Student: A tyrosine sits at the end of a helix in our target, a regulatory subunit of serine/threonine protein phosphatase 2A from flowering plants. How does a 69-residue minibinder meet it?

The target is: MKEEHKLFLLADTVIRGLLKYWPVTNCQKEVLFLGELEEVLEATQAAEFQRCMVPLFRQVARCLNSSHFQVAERALFLWNNEHIVSLIAQNRNVILPIIFEALEKNIQSHWNQAVHGLTVNVRKMFLEMDVELFEECQRQYAEKEARAKELEEQRQLTWQRLAAAAAQGG

The starting binder is: DDDDDDDEELESLLAEVEEIDPDDVDDEVLDLIMAVLRLIIDGIPGRRSRPLYRRFRRLRRRRRRRRRR

Computed backbone of the complex, before any changes:
Amino acid sequence: MKEEHKLFLLADTVIRGLLKYWPVTNCQKEVLFLGELEEVLEATQAAEFQRCMVPLFRQVARCLNSSHFQVAERALFLWNNEHIVSLIAQNRNVILPIIFEALEKNIQSHWNQAVHGLTVNVRKMFLEMDVELFEECQRQYAEKEARAKELEEQRQLTWQRLAAAAAQGG
Amino acid sequence: DDDDDDDEELESLLAEVEEIDPDDVDDEVLDLIMAVLRLIIDGIPGRRSRPLYRRFRRLRRRRRRRRRR
């Protein structure tokens, strides 16, 4: 009789292989990679998932913000998989901070109506999953945006001083 | 380093799959691993991928000889 508990010890290695060879210039291949990723994740248990989830969800965040709507859409479809959602929920404290900015950017500015609507649904799932965590991520995002605006204002003032000095000193 | 190091992890994965006792792993899991290997190798430039495809095809033939329905 087969010992099924020996089975997918390679999940971390397989997922890291997908991440290392992830196509960057071919959106059709990216969609295929997301499809295989979903199938691998469905066979992945919590311990294996936890070992690779950080680089994995950094890649998913990039896919969510892809300029190719087909890639963003396929990445969002991962949230239709009950097993993947369970793994995400179990590790939400790690995963939501990684992808929160990508979700907010899509809601604020994504031109494709299907991607926008799917993103709203995923955001809602996280809000329902853990309101306190969601509000903390929202607070951190707002602070990051405010700091980015402040730094941009300082950069603009410095540039204005440099431009004025160059015009005077010739 | 450079692009040549990219194949080391794939070669390691192939070696691990080659050493799997098929009785220890569900056929569905092996089919998934084979599908992922194929997808990755398809993305590698032709010169670098030839020996990898050769190993992949040998794995696939070995699995077909073993599998019975």

Tutor: That is target Y21, contacted from both of the binder's first two helices. Nearby on the target are nonpolar V14, L18 and F33, basic K20 and K29, and acidic E36 and E39. Every structure and binding outcome here is computed, not measured. Each mutant is compared with the working design, the best so far.

Student: Is I40H/D42V harmful or helpful?

Tutor: Very harmful, the prediction says. Binder I40 lies against target G17, L18 and Y21, and binder D42 makes a backbone hydrogen bond with target K29. The mutant has no reliable pose. Polar histidine may suit that greasy patch poorly, but either substitution could be responsible.

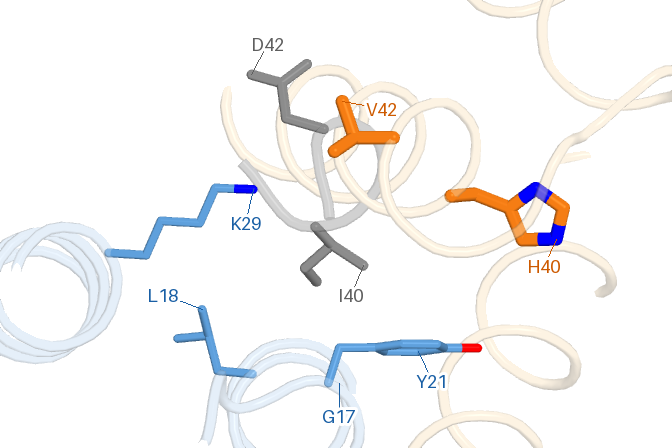
I40H/D42V overlaid on the earlier pose near target G17, L18, Y21 and K29, with old side chains gray, new ones orange and target residues blue. Here and below, any dashes link polar atoms that lie close in one sampled model; the description keeps to bonds found in a majority of the models.

Student: Does E16R/D24N make the binder less effective?

Tutor: Yes, far less, as modelled. Binder E16 rests on target L10, while loop residue D24 only grazes target E3, K6 and L7. The mutant cannot be placed confidently, and those modest contacts don't explain why.

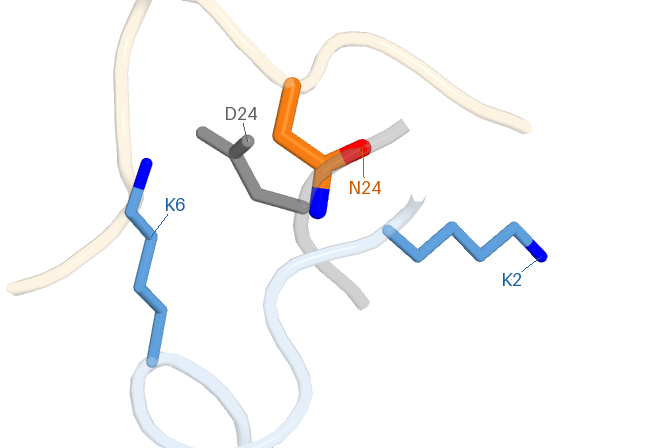
D24N overlaid on the earlier pose, with target K2 and K6.

Student: Hypothetically, would V25A/L39I make predicted binding worse or better?

Tutor: Worse, by prediction, with an uncertain pose. Binder V25 touches target L7 from a loop, and binder L39 in helix 2 spans target L32, F33 and E36. Alanine's shorter reach or isoleucine's branching near the backbone might loosen the fit.

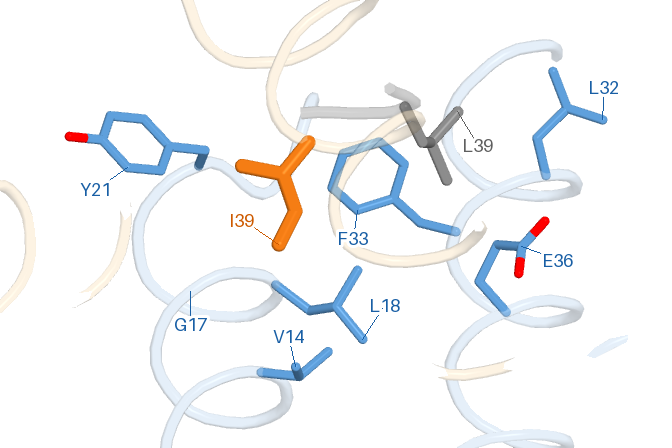
L39I with target residues including L32, F33 and E36.

Student: Is D6E/I33M predicted to bind less well?

Tutor: Yes, much weaker binding is predicted. Binder D6 forms a salt bridge with target K20 and a backbone hydrogen bond with Y21; binder I33 brushes target L10 and V14. Both substitutions look conservative, yet no dependable pose emerges to show what goes amiss.

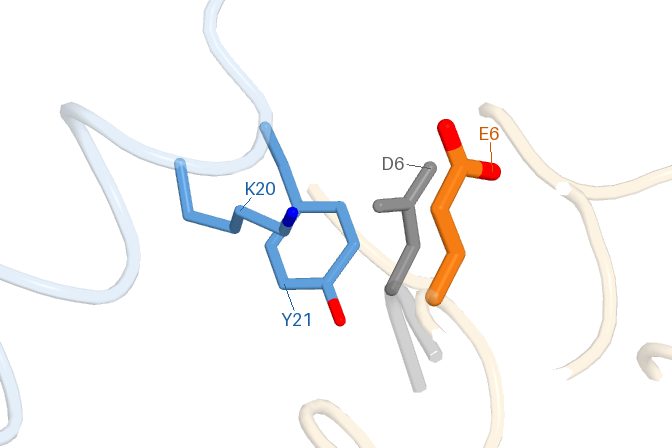
D6E beside target K20 and Y21.

Student: Is predicted binding lost with V36S/G43Q?

Tutor: No, a large gain is predicted. In helix 2, binder position 36 trades nonpolar contact with target V14 and L18 for hydrogen bonds with target E36, a natural partner for a hydroxyl. Binder G43 hardly reaches target K29, whereas glutamine lies against target Y21 and F33. This mutant becomes the working design.

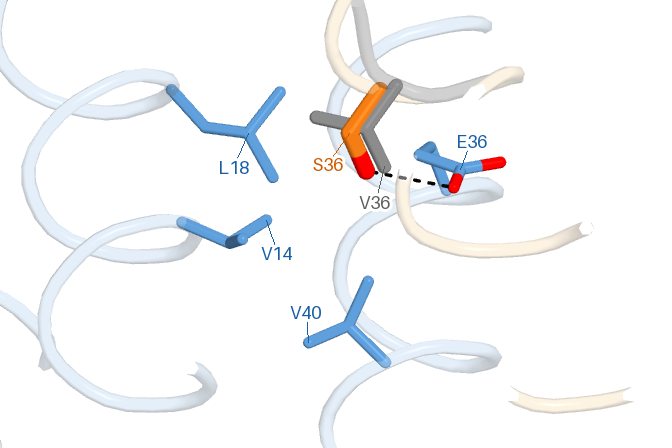
V36S among target V14, L18, E36 and V40.

Student: Is L32N/I40Y modelled as a weaker or stronger partner?

Tutor: Far weaker, the modelling suggests, with no trustworthy pose. Binder L32 normally leans on target E39 and V40, and binder I40 on target G17, L18 and Y21. Asparagine offers less nonpolar surface, and tyrosine may be too bulky.

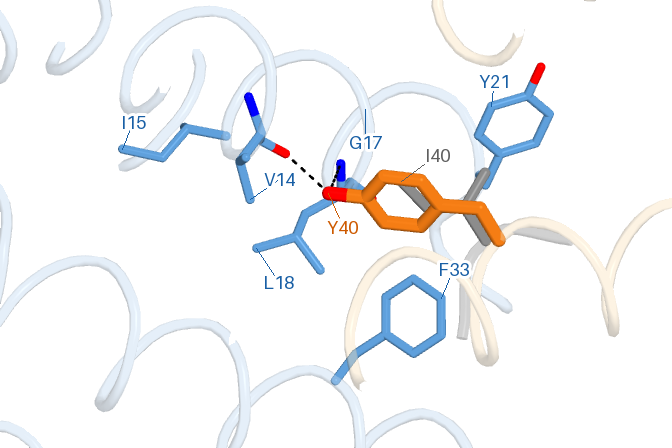
I40Y with target residues including G17, L18 and Y21.

Student: Does L13N/I20Y harm or help?

Tutor: It is predicted to harm greatly. Binder position 13 swaps packing for a hydrogen bond with target T13, and loop position 20 shifts from target L10 to K6. Binder D7 gains bonds to target K20 and Y21, but binder E9 loses its salt bridge and D6 its backbone hydrogen bond. The new polar contacts apparently don't compensate.

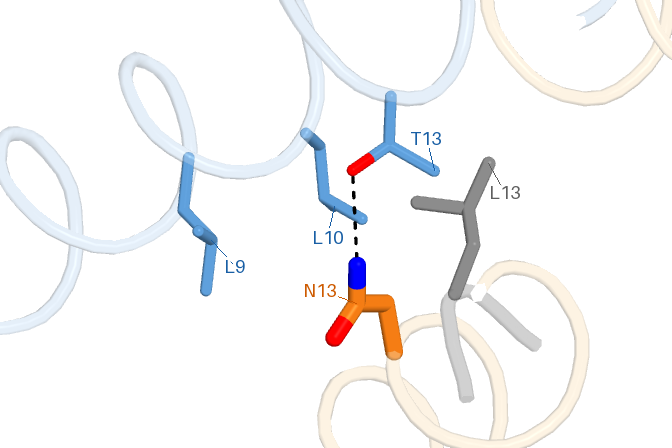
L13N near target L9, L10 and T13, with the old binder overlaid on the new pose.

Student: Does A35T render the binder less effective?

Tutor: No, about equally effective in the prediction. In helix 2, threonine presses on target E36, which alanine only skims. The extra contact brings no clear benefit, so A35 stays.

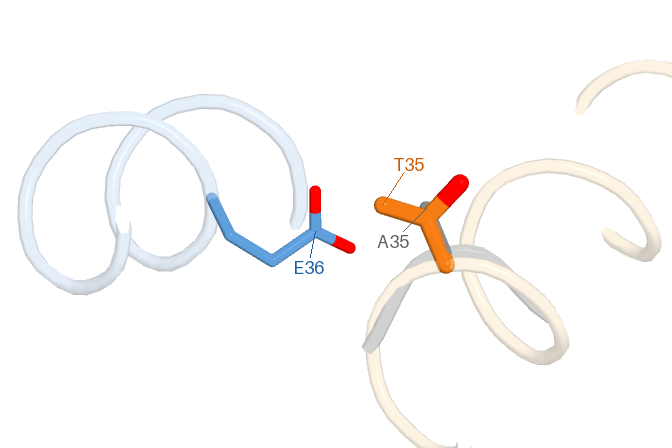
A35T beside target E36.

Student: Would reverting with S36V be worse or better?

Tutor: Worse, as computed. Valine regains target V14 and L18 but gives up the hydrogen bonds to target E36. This isolates serine's contribution to the earlier gain and suggests its polar pairing outweighs that packing.

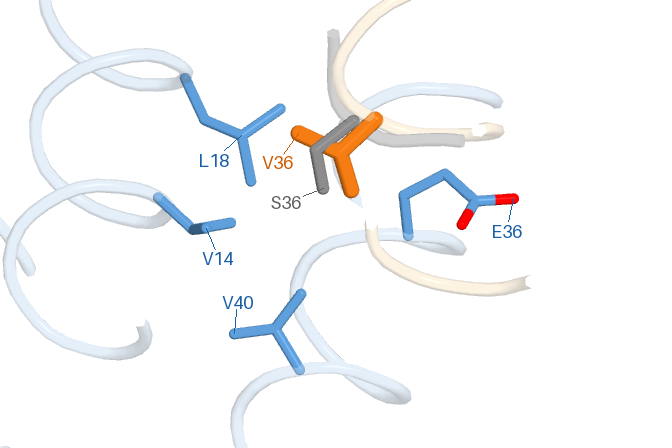
S36V among target V14, L18, E36 and V40.

Student: Is I33M/Q43M expected to bind less well?

Tutor: Yes, weaker binding is predicted. Binder position 33 moves from target F8 to L10 and V14. At binder position 43, methionine keeps target F33 but exchanges Y21 for P23. Leaving the tyrosine may matter, though the two effects aren't separated.

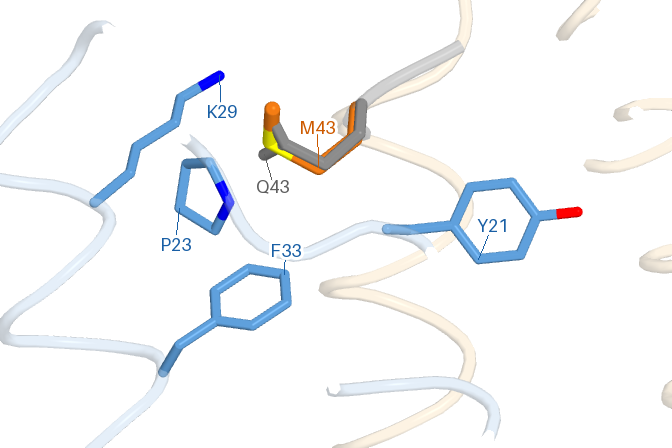
Q43M with target Y21, P23, K29 and F33.

Student: Do we lose predicted binding with V29F/Q43E?

Tutor: Yes, predicted binding declines. Binder position 29 leaves target F8 for L10, A11 and A43. Binder E43 gains a salt bridge to target K29 but, like methionine, trades Y21 for P23. A new charge pair doesn't guarantee improvement.

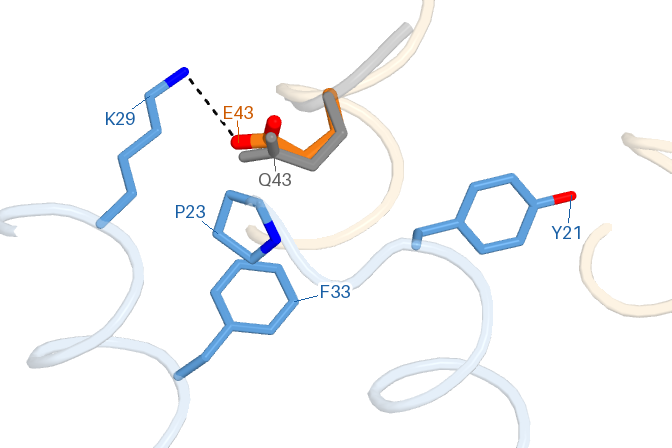
Q43E with target Y21, P23, K29 and F33.

Student: Is D7M/I44T predicted to be the weaker or the stronger partner?

Tutor: Much weaker, it appears from the prediction. Binder D7 grazes target Y21 and loop residue I44 rests against it; neither replacement holds a steady contact. Uncovering the ring is a plausible cause.

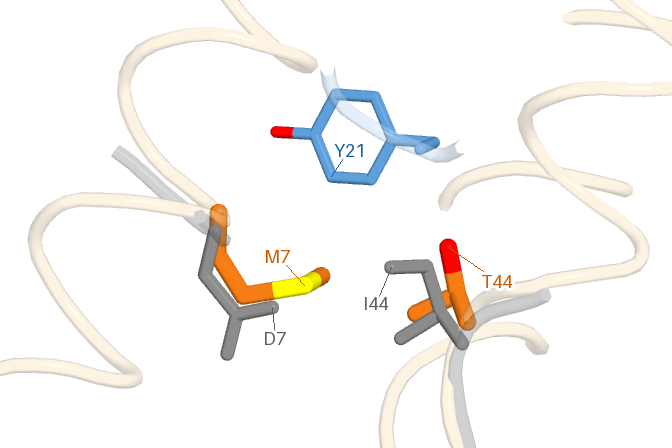
D7M/I44T around target Y21.

Student: Is L32I harmful or helpful?

Tutor: Neither, according to the prediction. Both side chains sit on target E39 and V40, so this binder position seems to accept either shape. The working design keeps leucine.

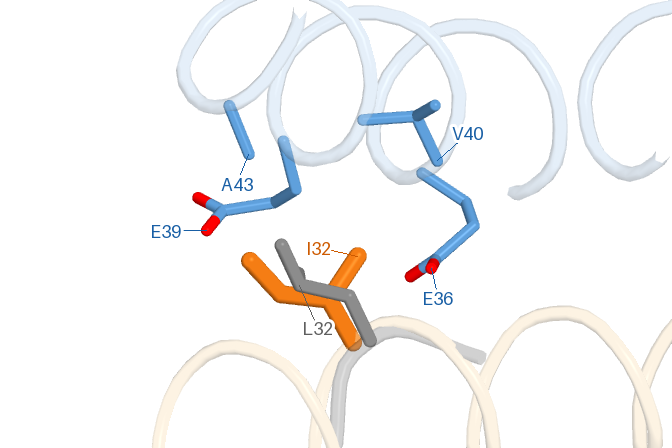
L32I with target E36, E39, V40 and A43.

Student: Does D7E/V29T leave the binder less effective?

Tutor: Yes, less effective as modelled. Binder E7 gains a backbone hydrogen bond with target Y21, while binder position 29 switches from target F8 to L7. The more polar threonine may suit those greasy neighbours less, but that is an inference.

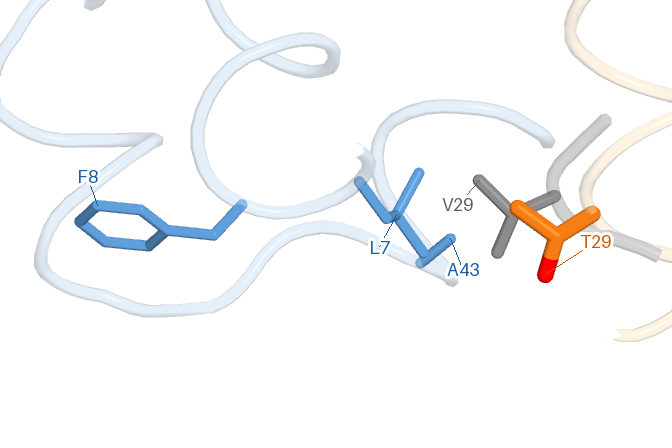
V29T near target L7, F8 and A43.

Student: Would D24G/L39S make computed binding worse or better?

Tutor: Far worse, by prediction. Binder position 24 remains peripheral, skimming target E3 instead of L7. Binder S39 retains only target F33, losing L32 and E36, and binder S36 loses its packing and backbone hydrogen bond with target E36. Leucine's bulk may support that neighbouring interaction.

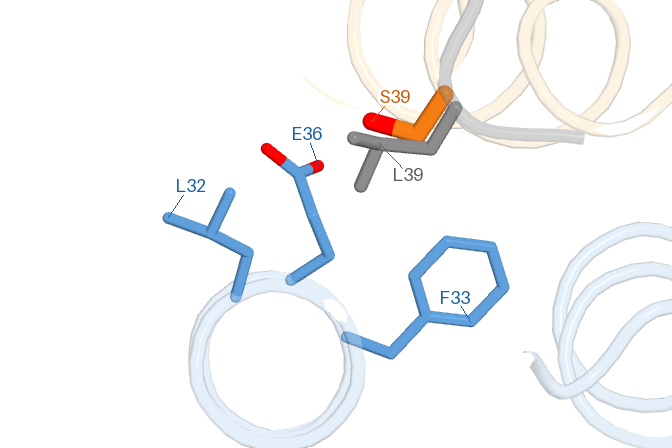
L39S with target L32, F33 and E36.

Student: Is weaker binding predicted for I40M?

Tutor: No, better binding is predicted. Methionine meets the same target G17, L18 and Y21, and binder D7 gains a hydrogen bond to Y21. A flexible nonpolar chain may settle here more easily than branched isoleucine or the rings tried earlier. M40 joins the working design.

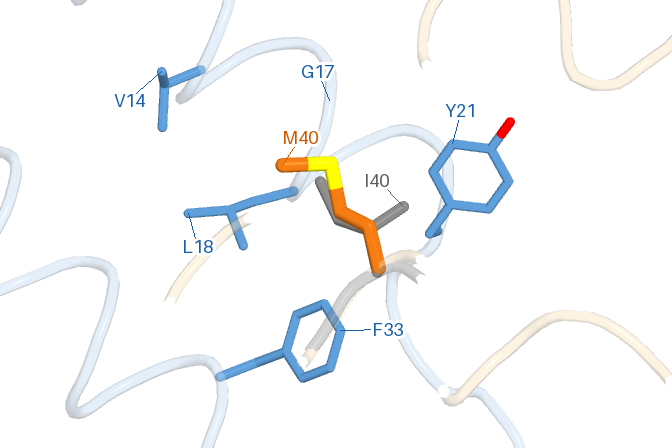
I40M among target V14, G17, L18, Y21 and F33.

Student: Is modelled binding lost with L10R/I33E?

Tutor: Yes, predicted binding falls sharply, and no pose is convincing. Binder L10 in helix 1 touches target Y21, and binder I33 lies at the edge of target L10 and V14. Charges in these nonpolar spots could disturb the interface or the binder's own fold.

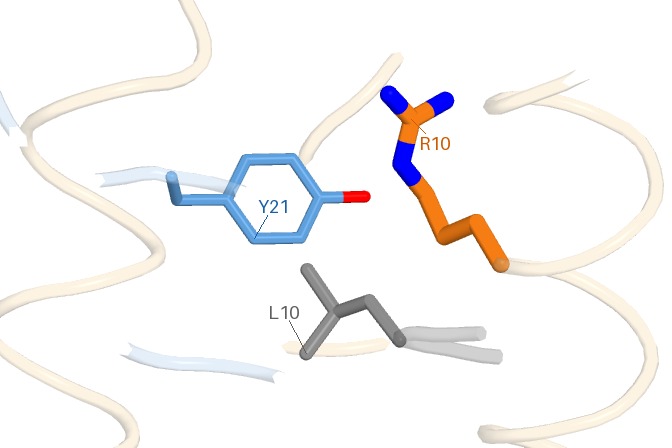
L10R overlaid on the earlier pose beside target Y21.

Student: Is D6E/L39D expected to be a weaker or stronger partner?

Tutor: Far weaker, as computed. Binder position 6 keeps its backbone hydrogen bond to target K20. Binder D39 loses target L32 and brings negative charge near target E36, which binder S36 no longer contacts. Repulsion is plausible, although uncharged serine at 39 also accompanies a large drop, so lost bulk may matter too.

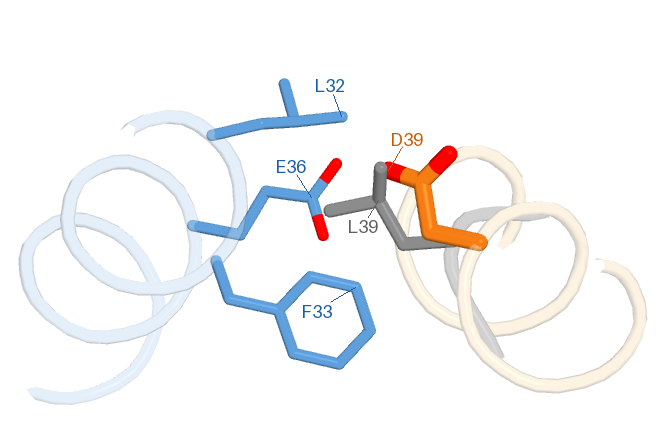
L39D with target L32, F33 and E36.

Student: Is E9F/E28R harmful or helpful?

Tutor: Helpful, the prediction indicates. Binder position 9 gives up its salt bridge to target K20 and spreads a ring across target T13, G17, K20 and Y21, where glycine presumably leaves room. Binder D6 now bridges to K20, although its backbone bond there goes, as do the binder's D7 bond to Y21 and L13 contact with T13. Binder R28 just reaches target A43 and the acidic E42, whereas E28 has no steady contact. Both substitutions are kept, and neither can take sole credit.

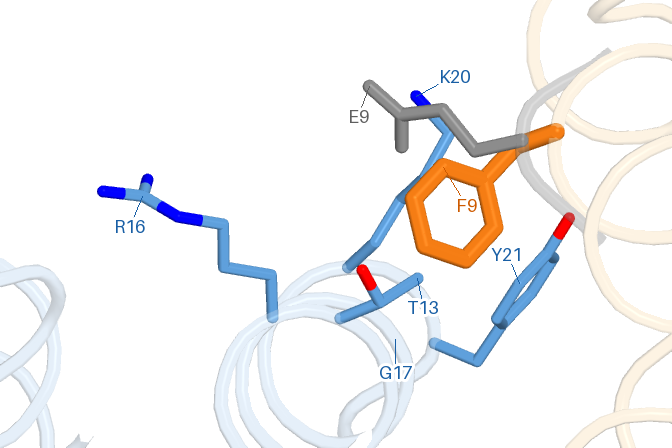
E9F with target T13, R16, G17, K20 and Y21.

Student: Which design comes out best overall?

Tutor: The one carrying E9F/E28R/V36S/I40M/G43Q, with a confidently modelled interface and far better predicted binding than the start.

Its sequence is: DDDDDDDEFLESLLAEVEEIDPDDVDDRVLDLIMASLRLMIDQIPGRRSRPLYRRFRRLRRRRRRRRRR

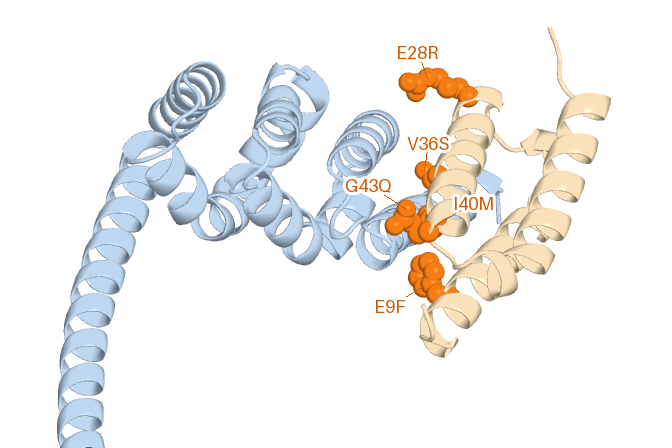
The whole final complex, target pale blue and binder pale orange, with side chains changed from the start as orange spheres.

Student: So what does this target want from a binder?

Tutor: The predictions favor surrounding target Y21 with binder F9, L10, M40 and I44, plus Q43, whose amide hydrogen-bonds to the tyrosine's backbone. Binder D6 supplies an acid for target K20. Target E36 favors a small hydrogen-bond donor at binder position 36, with leucine at 39 covering target F33. Binder position 32 accepts leucine or isoleucine.

The predictions disfavor small or acidic residues at binder position 39, rings at 40, charges at 10 and 33, and polar replacements at 13 and 44. Those warnings come from paired substitutions, so the firmest preferences are the isolated ones: serine over valine at 36, and methionine over isoleucine at 40.